Antibody variants against a DUF523 domain-containing protein

The target is a DUF523 domain-containing protein from Bacillota.

Target sequence: MRIAVSACLIGENCKYSGGNNYSEKVIDYIKGNEVLPVCPEVLGGLPVPRESAEIVNGIVSHKDGTSVDKEFRKGAKKALETVKEQKIDLVILQSRSPSCGVNAIYDGSFSGKLISGKGVFADLLQKNGIKVIDVSDL

Starting antibody Fv, with heavy (HC) and light (LC) chains each numbered sequentially: VH: QITLKESGPTLVKPTQTLTLTCTFSGFSLSTIGVSISWIRQPPGKALEWLASINYLGGEANNPSLKSRLTVTKDTSKNQVVLTMTNMDPVDTATYYCARMYMKIGIPGGFDVWGQGTLVTVSS VL: DIQMTQSPSSLSTSVGDRVTITCRASQGIHKYLAWYQQKPGKAPKLLIYAADKLQSGVASRFSGSGSGTDFTFTISSLQPEDVATYFCQQINNSPYTFGQGTKLEIK

Co-folded model of the target and the binder:
Amino acid sequence: MRIAVSACLIGENCKYSGGNNYSEKVIDYIKGNEVLPVCPEVLGGLPVPRESAEIVNGIVSHKDGTSVDKEFRKGAKKALETVKEQKIDLVILQSRSPSCGVNAIYDGSFSGKLISGKGVFADLLQKNGIKVIDVSDL
Amino acid sequence: QITLKESGPTLVKPTQTLTLTCTFSGFSLSTIGVSISWIRQPPGKALEWLASINYLGGEANNPSLKSRLTVTKDTSKNQVVLTMTNMDPVDTATYYCARMYMKIGIPGGFDVWGQGTLVTVSS
Amino acid sequence: DIQMTQSPSSLSTSVGDRVTITCRASQGIHKYLAWYQQKPGKAPKLLIYAADKLQSGVASRFSGSGSGTDFTFTISSLQPEDVATYFCQQINNSPYTFGQGTKLEIK
Repeated sequence: MRIAVSACLIGENCKYSGGNNYSEKVIDYIKGNEVLPVCPEVLGGLPVPRESAEIVNGIVSHKDGTSVDKEFRKGAKKALETVKEQKIDLVILQSRSPSCGVNAIYDGSFSGKLISGKGVFADLLQKNGIKVIDVSDL
Repeated sequence: QITLKESGPTLVKPTQTLTLTCTFSGFSLSTIGVSISWIRQPPGKALEWLASINYLGGEANNPSLKSRLTVTKDTSKNQVVLTMTNMDPVDTATYYCARMYMKIGIPGGFDVWGQGTLVTVSS
Repeated sequence: DIQMTQSPSSLSTSVGDRVTITCRASQGIHKYLAWYQQKPGKAPKLLIYAADKLQSGVASRFSGSGSGTDFTFTISSLQPEDVATYFCQQINNSPYTFGQGTKLEIK
């Protein structure tokens, strides 16, 4: 199979904080497959480190109200184009991210509260008929 | 054979902007897991990581210097460029570019370094 | 930032002796640790990556161990050419911080 993964899940230090979300489950799952690491936030031009973001009334924003919605959506579009070009069969995404969350995202209050919903990239992938798995469901 | 070489001015005055170029060969910055970093060392002191750019096009900067640093790449020339603004005598150091290659699931290290270039900041 | 603290800061010992240098991280870094050797006027040379993996072309007398916060670098039998400064570095989280170094000398 050809599998795209959130790059932080395989140890890339592209999180907003400068760390990773290395997942042994993801490494085991992708073993023997062709792998495409993706980070829509980096593709959208966001630096590392960067302020955390949540979706606030449909707009991806920092706690101080600064919008990063254009960057998130630009990065998601670029990542989708690559996923299509590489004929990716499956995408595995990091949980809860305003970009990659599949089952849940933060509610926009910057309080740690979760709601049902999708990040920008996860939503775009599903609307294009691409199979997506939240890392928490592996 | 993998090589990296730093080039740029060796003497800068306080407040000036430093621009350093890392020219590399023998590998591609597009290879999954590859990154190039700028790392400096003041005379007799510890190494300090400054910034990196990776195969995803992602830039990372040391937060203590964040407003002063820009790192860019030119893949057609096999070059990575560091720009550092508002130089001060405390920035006098040897500046290195170095490659890291991180295989999926295996932490890496900086396995190839340039020879370094001493940059002196003095009036 | 993750602070890396090396011990000792300097060490003087004899050819053939076993040398041990420790490195402590201010928070867990799994095995995201590298060890470097640096000689005067030269760039650092990677010796150990992933805490315990020997870099290609590096002599087998060099080794590393540990995970989490506590790491050890060992030279099993000191050779004259091993006179250098040794640094640890974490790569778990940017900024990728180095230890202050351990200067190794021969008596």

All structures and binding effects here are computational predictions, with no experimental measurement behind them.

What does HC I32P + HC G57R, in CDR-H1 and CDR-H2, do to the starting design?

Result: Predicted binding is greatly reduced. HC I32 rests against target P37, which proline only grazes. HC G57 lies at the edge of target V42, and arginine there brings a positive charge near target K78. Lost packing and repulsion could both contribute. The starting design remains the parent, the running best from which each mutant is made.

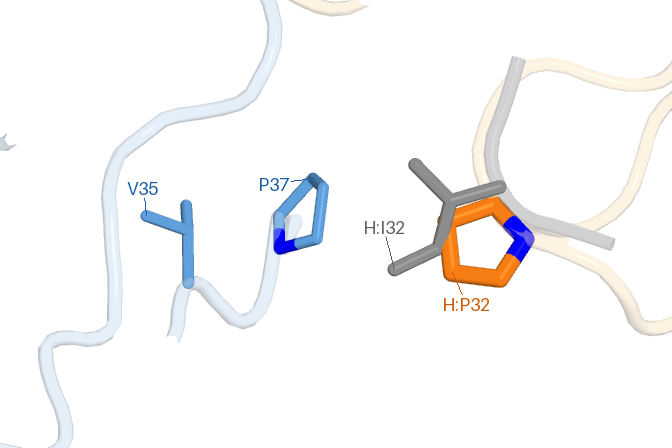
HC I32P beside target V35 and P37, with the old side chain gray, the new one orange and target residues blue. Throughout, dashed lines are the polar contacts of just the one model drawn; the description keeps to bonds found in a majority of the models.

How does HC I104E, in CDR-H3, fare?

Result: The edit is predicted to be severely damaging and is dropped. HC I104 sits against target I10 and V35. The mutant cannot be placed reliably on the target, so its contacts are unknown, but a carboxylate probably suits this hydrophobic patch poorly.

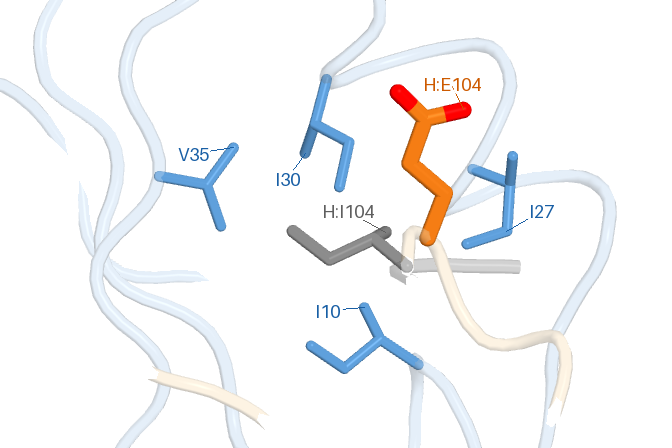
HC I104E laid onto the parent's pose, with target I10, I27, I30 and V35.

What follows from HC N61I + LC N92Y, in CDR-H2 and CDR-L3?

Result: This mutant is predicted to bind far worse, and the parent stands. Both asparagines hydrogen-bond through their backbones, HC N61 to target V48 and LC N92 to target N20. Such bonds can survive a substitution if the new side chain fits, but no dependable model of this complex emerges to show what fails.

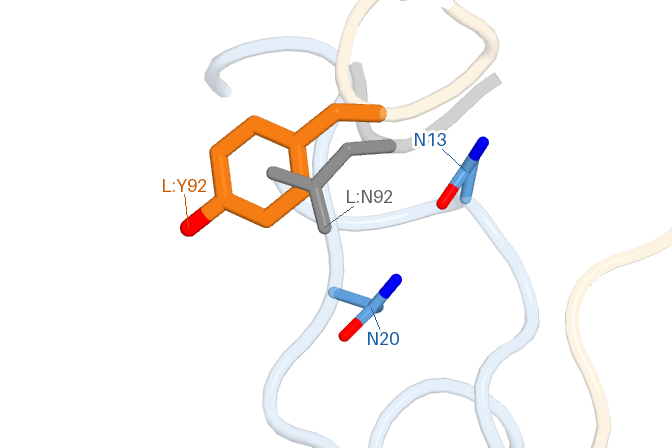
LC N92Y with target N13 and N20.

What is the effect of HC L56M, in CDR-H2?

Result: Predicted binding is improved, and this mutant becomes the parent. Leucine only skims the target, whereas methionine settles against target V38, C39, V42 and L43. Its longer, unbranched chain probably follows this largely nonpolar surface better. That apparently outweighs losing the HC N54 hydrogen bond to target E12 and the HC Y55 packing against target P37.

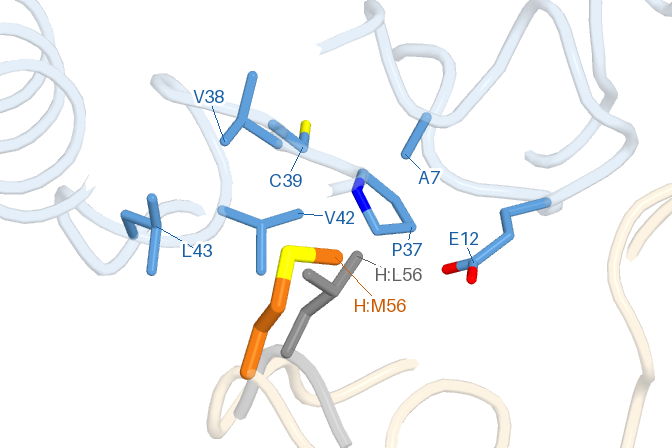
HC L56M among target A7, E12, P37, V38, C39, V42 and L43.

What if the same position turns polar, with HC M56Q?

Result: The edit is predicted to be tolerated, without a gain, so methionine stays. Glutamine keeps the packing against target L43 and trades the rest for a hydrogen bond to the backbone of target C39. Reach and flexibility, which both residues share, may matter more here than hydrophobicity alone.

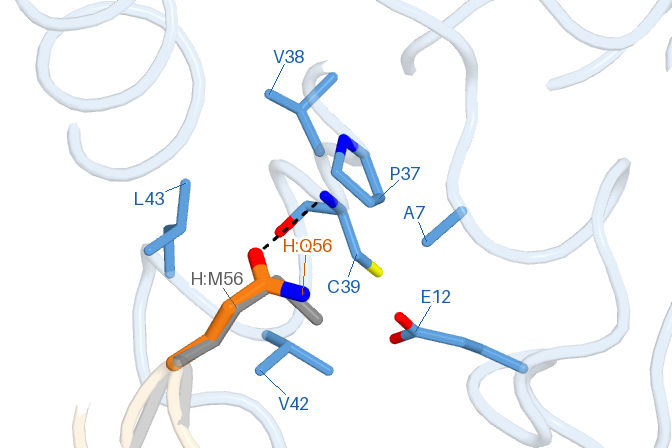
HC M56Q with target V38, C39, V42, L43 and their neighbours.

How does the parent respond to HC N54K + HC M102R, in CDR-H2 and CDR-H3?

Result: The pair is expected to hurt badly and is not kept. HC N54 hardly reaches target E12, while lysine forms a salt bridge with it and a hydrogen bond to the backbone of target N13. At HC 102, arginine replaces packing against target G11 and E12 with a hydrogen bond to the G11 backbone. HC M56 also shifts from target V38 and C39 toward A7 and E12. The new polar bonds may not repay the disturbed packing and the cost of stripping water from charged groups.

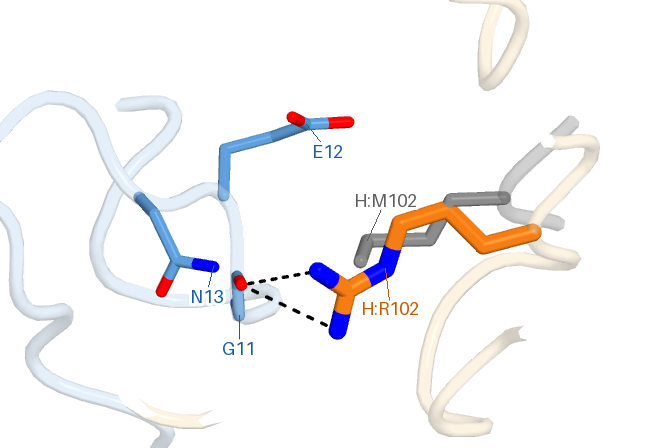
HC M102R with target G11, E12 and N13.

What does LC S94I, in CDR-L3, do?

Result: It is predicted to be advantageous and joins the parent. The main-chain hydrogen bond between LC 94 and target G18 persists, and isoleucine adds packing against target N13, G18 and V48, plausibly filling space that serine leaves empty. LC Y32 also comes to rest on target G11.

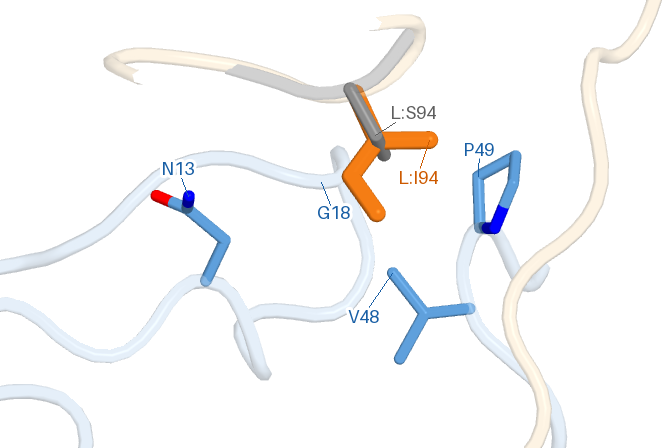
LC S94I with target N13, G18, V48 and P49.

How does HC G33K + LC N92F, in CDR-H1 and CDR-L3, compare with the parent?

Result: Predicted binding is sharply reduced, so neither edit is retained. Lysine, like the glycine before it, makes only glancing contact around target E12. In this parent LC N92 bonds to target N20 through both backbone and side chain, and phenylalanine does neither. HC M102 also loses its packing against target E12, as does LC Y32 against target G11. The broken hydrogen bonds are a plausible cause, though the lysine may share the blame.

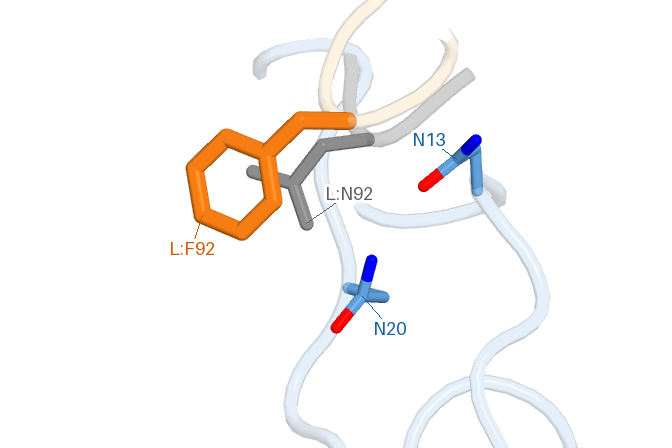
LC N92F with target N13 and N20.

What happens when HC A60G removes a methyl group from CDR-H2?

Result: Predicted binding is essentially unchanged, and alanine is kept. Glycine gives up most of alanine's contact with target V48, while LC N93 gains a hydrogen bond to the backbone of target S17. Either the methyl contributes little or the changes offset each other.

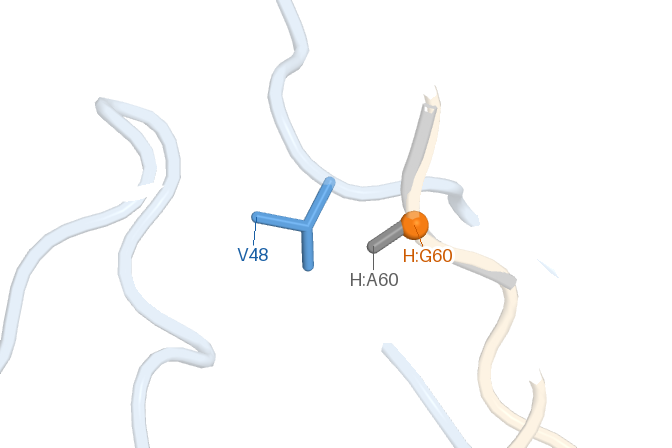
HC A60G with target V48.

What comes of LC Y32F + LC I91V, in CDR-L1 and CDR-L3?

Result: The mutant is predicted to bind better, and both edits are carried forward. Without its hydroxyl, the LC 32 ring lies against target Y22 as well as G11. Valine preserves the bond from the LC 91 backbone to target N13. Meanwhile HC I104 extends its packing to target P37, and the HC G105 backbone hydrogen-bonds to target Y22. The loops seem to seat more closely, but neither edit can be credited alone.

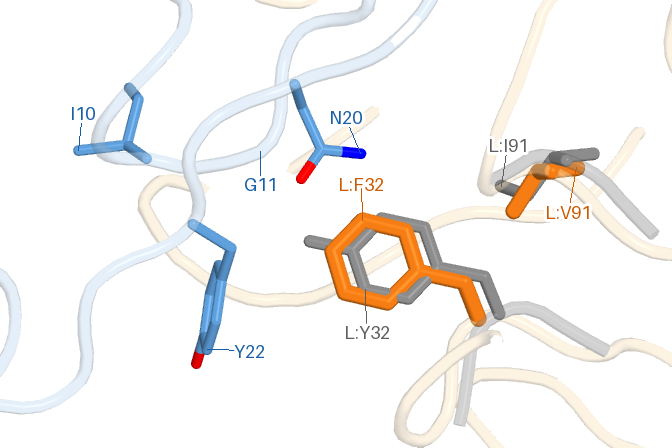
LC Y32F + LC I91V with target I10, G11, N20 and Y22.

What is expected of HC N54L + LC F32I, in CDR-H2 and CDR-L1?

Result: Together they are predicted to be highly damaging, and the parent is retained. HC N54 has no stable contact in this parent, and leucine merely brushes target E12 and V48. Isoleucine loses the ring's packing against target G11 and Y22. Although LC I94 gains contact with target N13, HC Y55 loses its hold on target E12 and HC M56 on target V42, suggesting a disturbance that spreads beyond the edited sites.

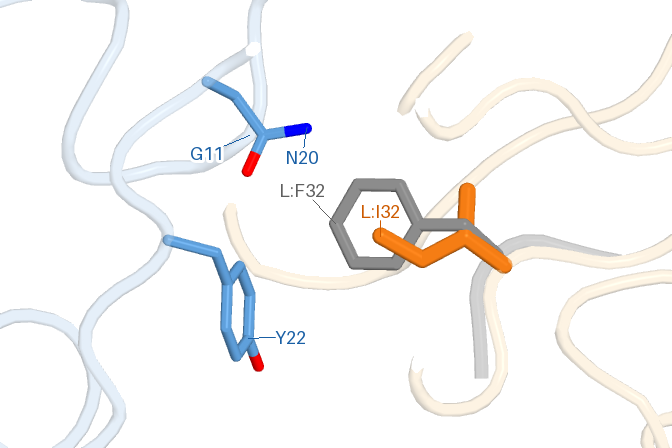
LC F32I with target G11, N20 and Y22.

How does HC N54M + HC G58D, both in CDR-H2, turn out?

Result: It is predicted to bind worse and is set aside. Methionine, like asparagine, finds no lasting partner. Aspartate presses against target V42, which glycine scarcely meets, and LC I94 gains packing against target N13. These contacts do not explain the decline.

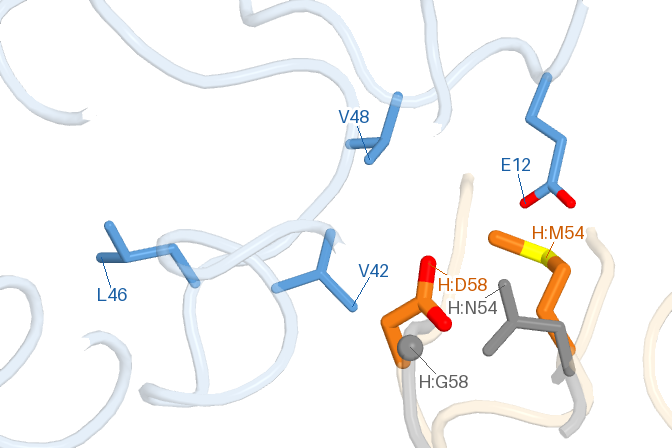
HC N54M + HC G58D with target E12, V42, L46 and V48.

What about HC A60V + LC F32S, in CDR-H2 and CDR-L1?

Result: Predicted binding falls steeply, leaving the parent in place. Valine meets target V48 as alanine does, but serine abandons the ring's contacts with target G11 and Y22. HC M56 shifts from target V42 and L43 toward A7, and HC I104 loses its packing against target P37. Losing the ring is a likely contributor, though it is not tested alone.

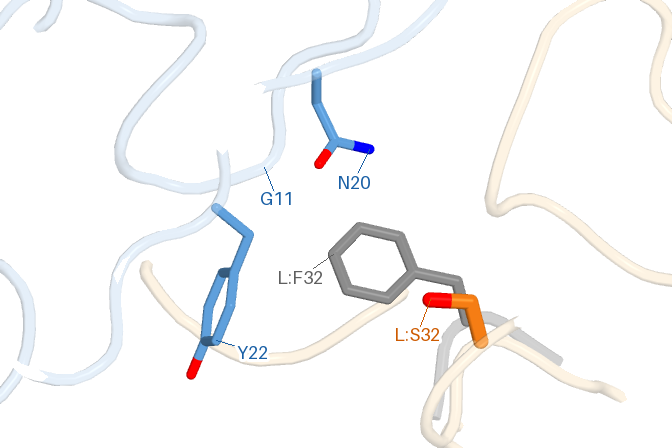
LC F32S with target G11, N20 and Y22.

What does HC N54R do by itself?

Result: It is expected to hurt, so asparagine stays. Arginine gains a hydrogen bond to the backbone of target N13, where asparagine has no steady partner. However, nearby HC M56 leaves target V38, C39 and L43 for E12. A larger residue at HC 54 may unsettle its loop, which would also fit the poorer predictions for mutants carrying lysine, leucine or methionine there.

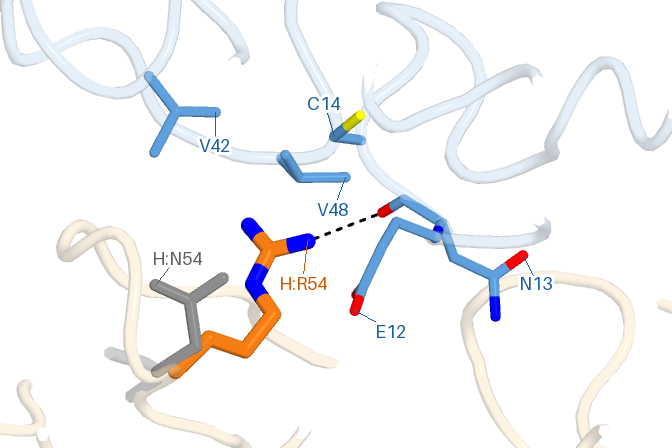
HC N54R with target E12, N13, C14, V42 and V48.

How does HC N61L, in CDR-H2, affect the parent?

Result: Predicted binding is about the same, and the edit is not adopted. Leucine keeps the main-chain hydrogen bond with target V48, so the asparagine side chain appears dispensable. This casts suspicion on LC N92Y in the earlier HC N61I + LC N92Y mutant, although isoleucine branches closer to the backbone and may behave differently.

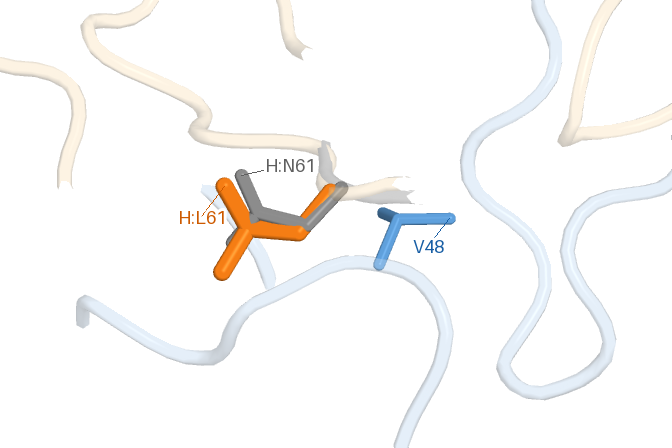
HC N61L with target V48.

The best design overall carries HC L56M + LC Y32F + LC I91V + LC S94I. It is predicted to bind far better than the start, with a confidently modelled interface.

Its sequence: VH: QITLKESGPTLVKPTQTLTLTCTFSGFSLSTIGVSISWIRQPPGKALEWLASINYMGGEANNPSLKSRLTVTKDTSKNQVVLTMTNMDPVDTATYYCARMYMKIGIPGGFDVWGQGTLVTVSS VL: DIQMTQSPSSLSTSVGDRVTITCRASQGIHKFLAWYQQKPGKAPKLLIYAADKLQSGVASRFSGSGSGTDFTFTISSLQPEDVATYFCQQVNNIPYTFGQGTKLEIK

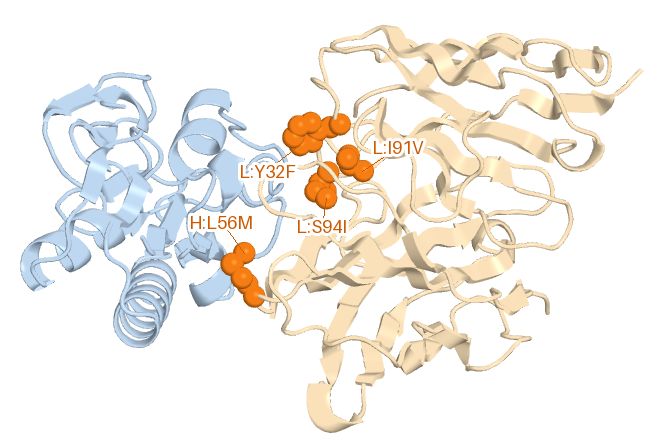
The whole final complex, with the target pale blue, the binder pale orange and side chains that differ from the start as orange spheres.

Against this target, the predictions favor close packing supported by backbone hydrogen bonds. They prefer a long, unbranched residue at HC 56 near target C39 and L43, a hydrophobic one at HC 104 against target I10, V35 and P37, and isoleucine over serine at LC 94 beside target G18 and V48. Paired edits suggest, less firmly, phenylalanine at LC 32 against target G11 and Y22, asparagine at LC 92 facing target N20, and keeping HC I32 and HC M102.

In the model, the backbones of HC 59 and HC 61 hold target V48, CDR-L3 bonds to target N13 and G18 to N20, and HC Y55 bonds to target E12. Glycine at HC 60 and leucine at HC 61 are tolerated. The predictions disfavor larger residues at HC 54, negative charge at HC 104 and, probably, adding a ring at LC 92 or removing the one at LC 32. A new hydrogen bond or salt bridge is not expected to help when it displaces a neighbour's packing.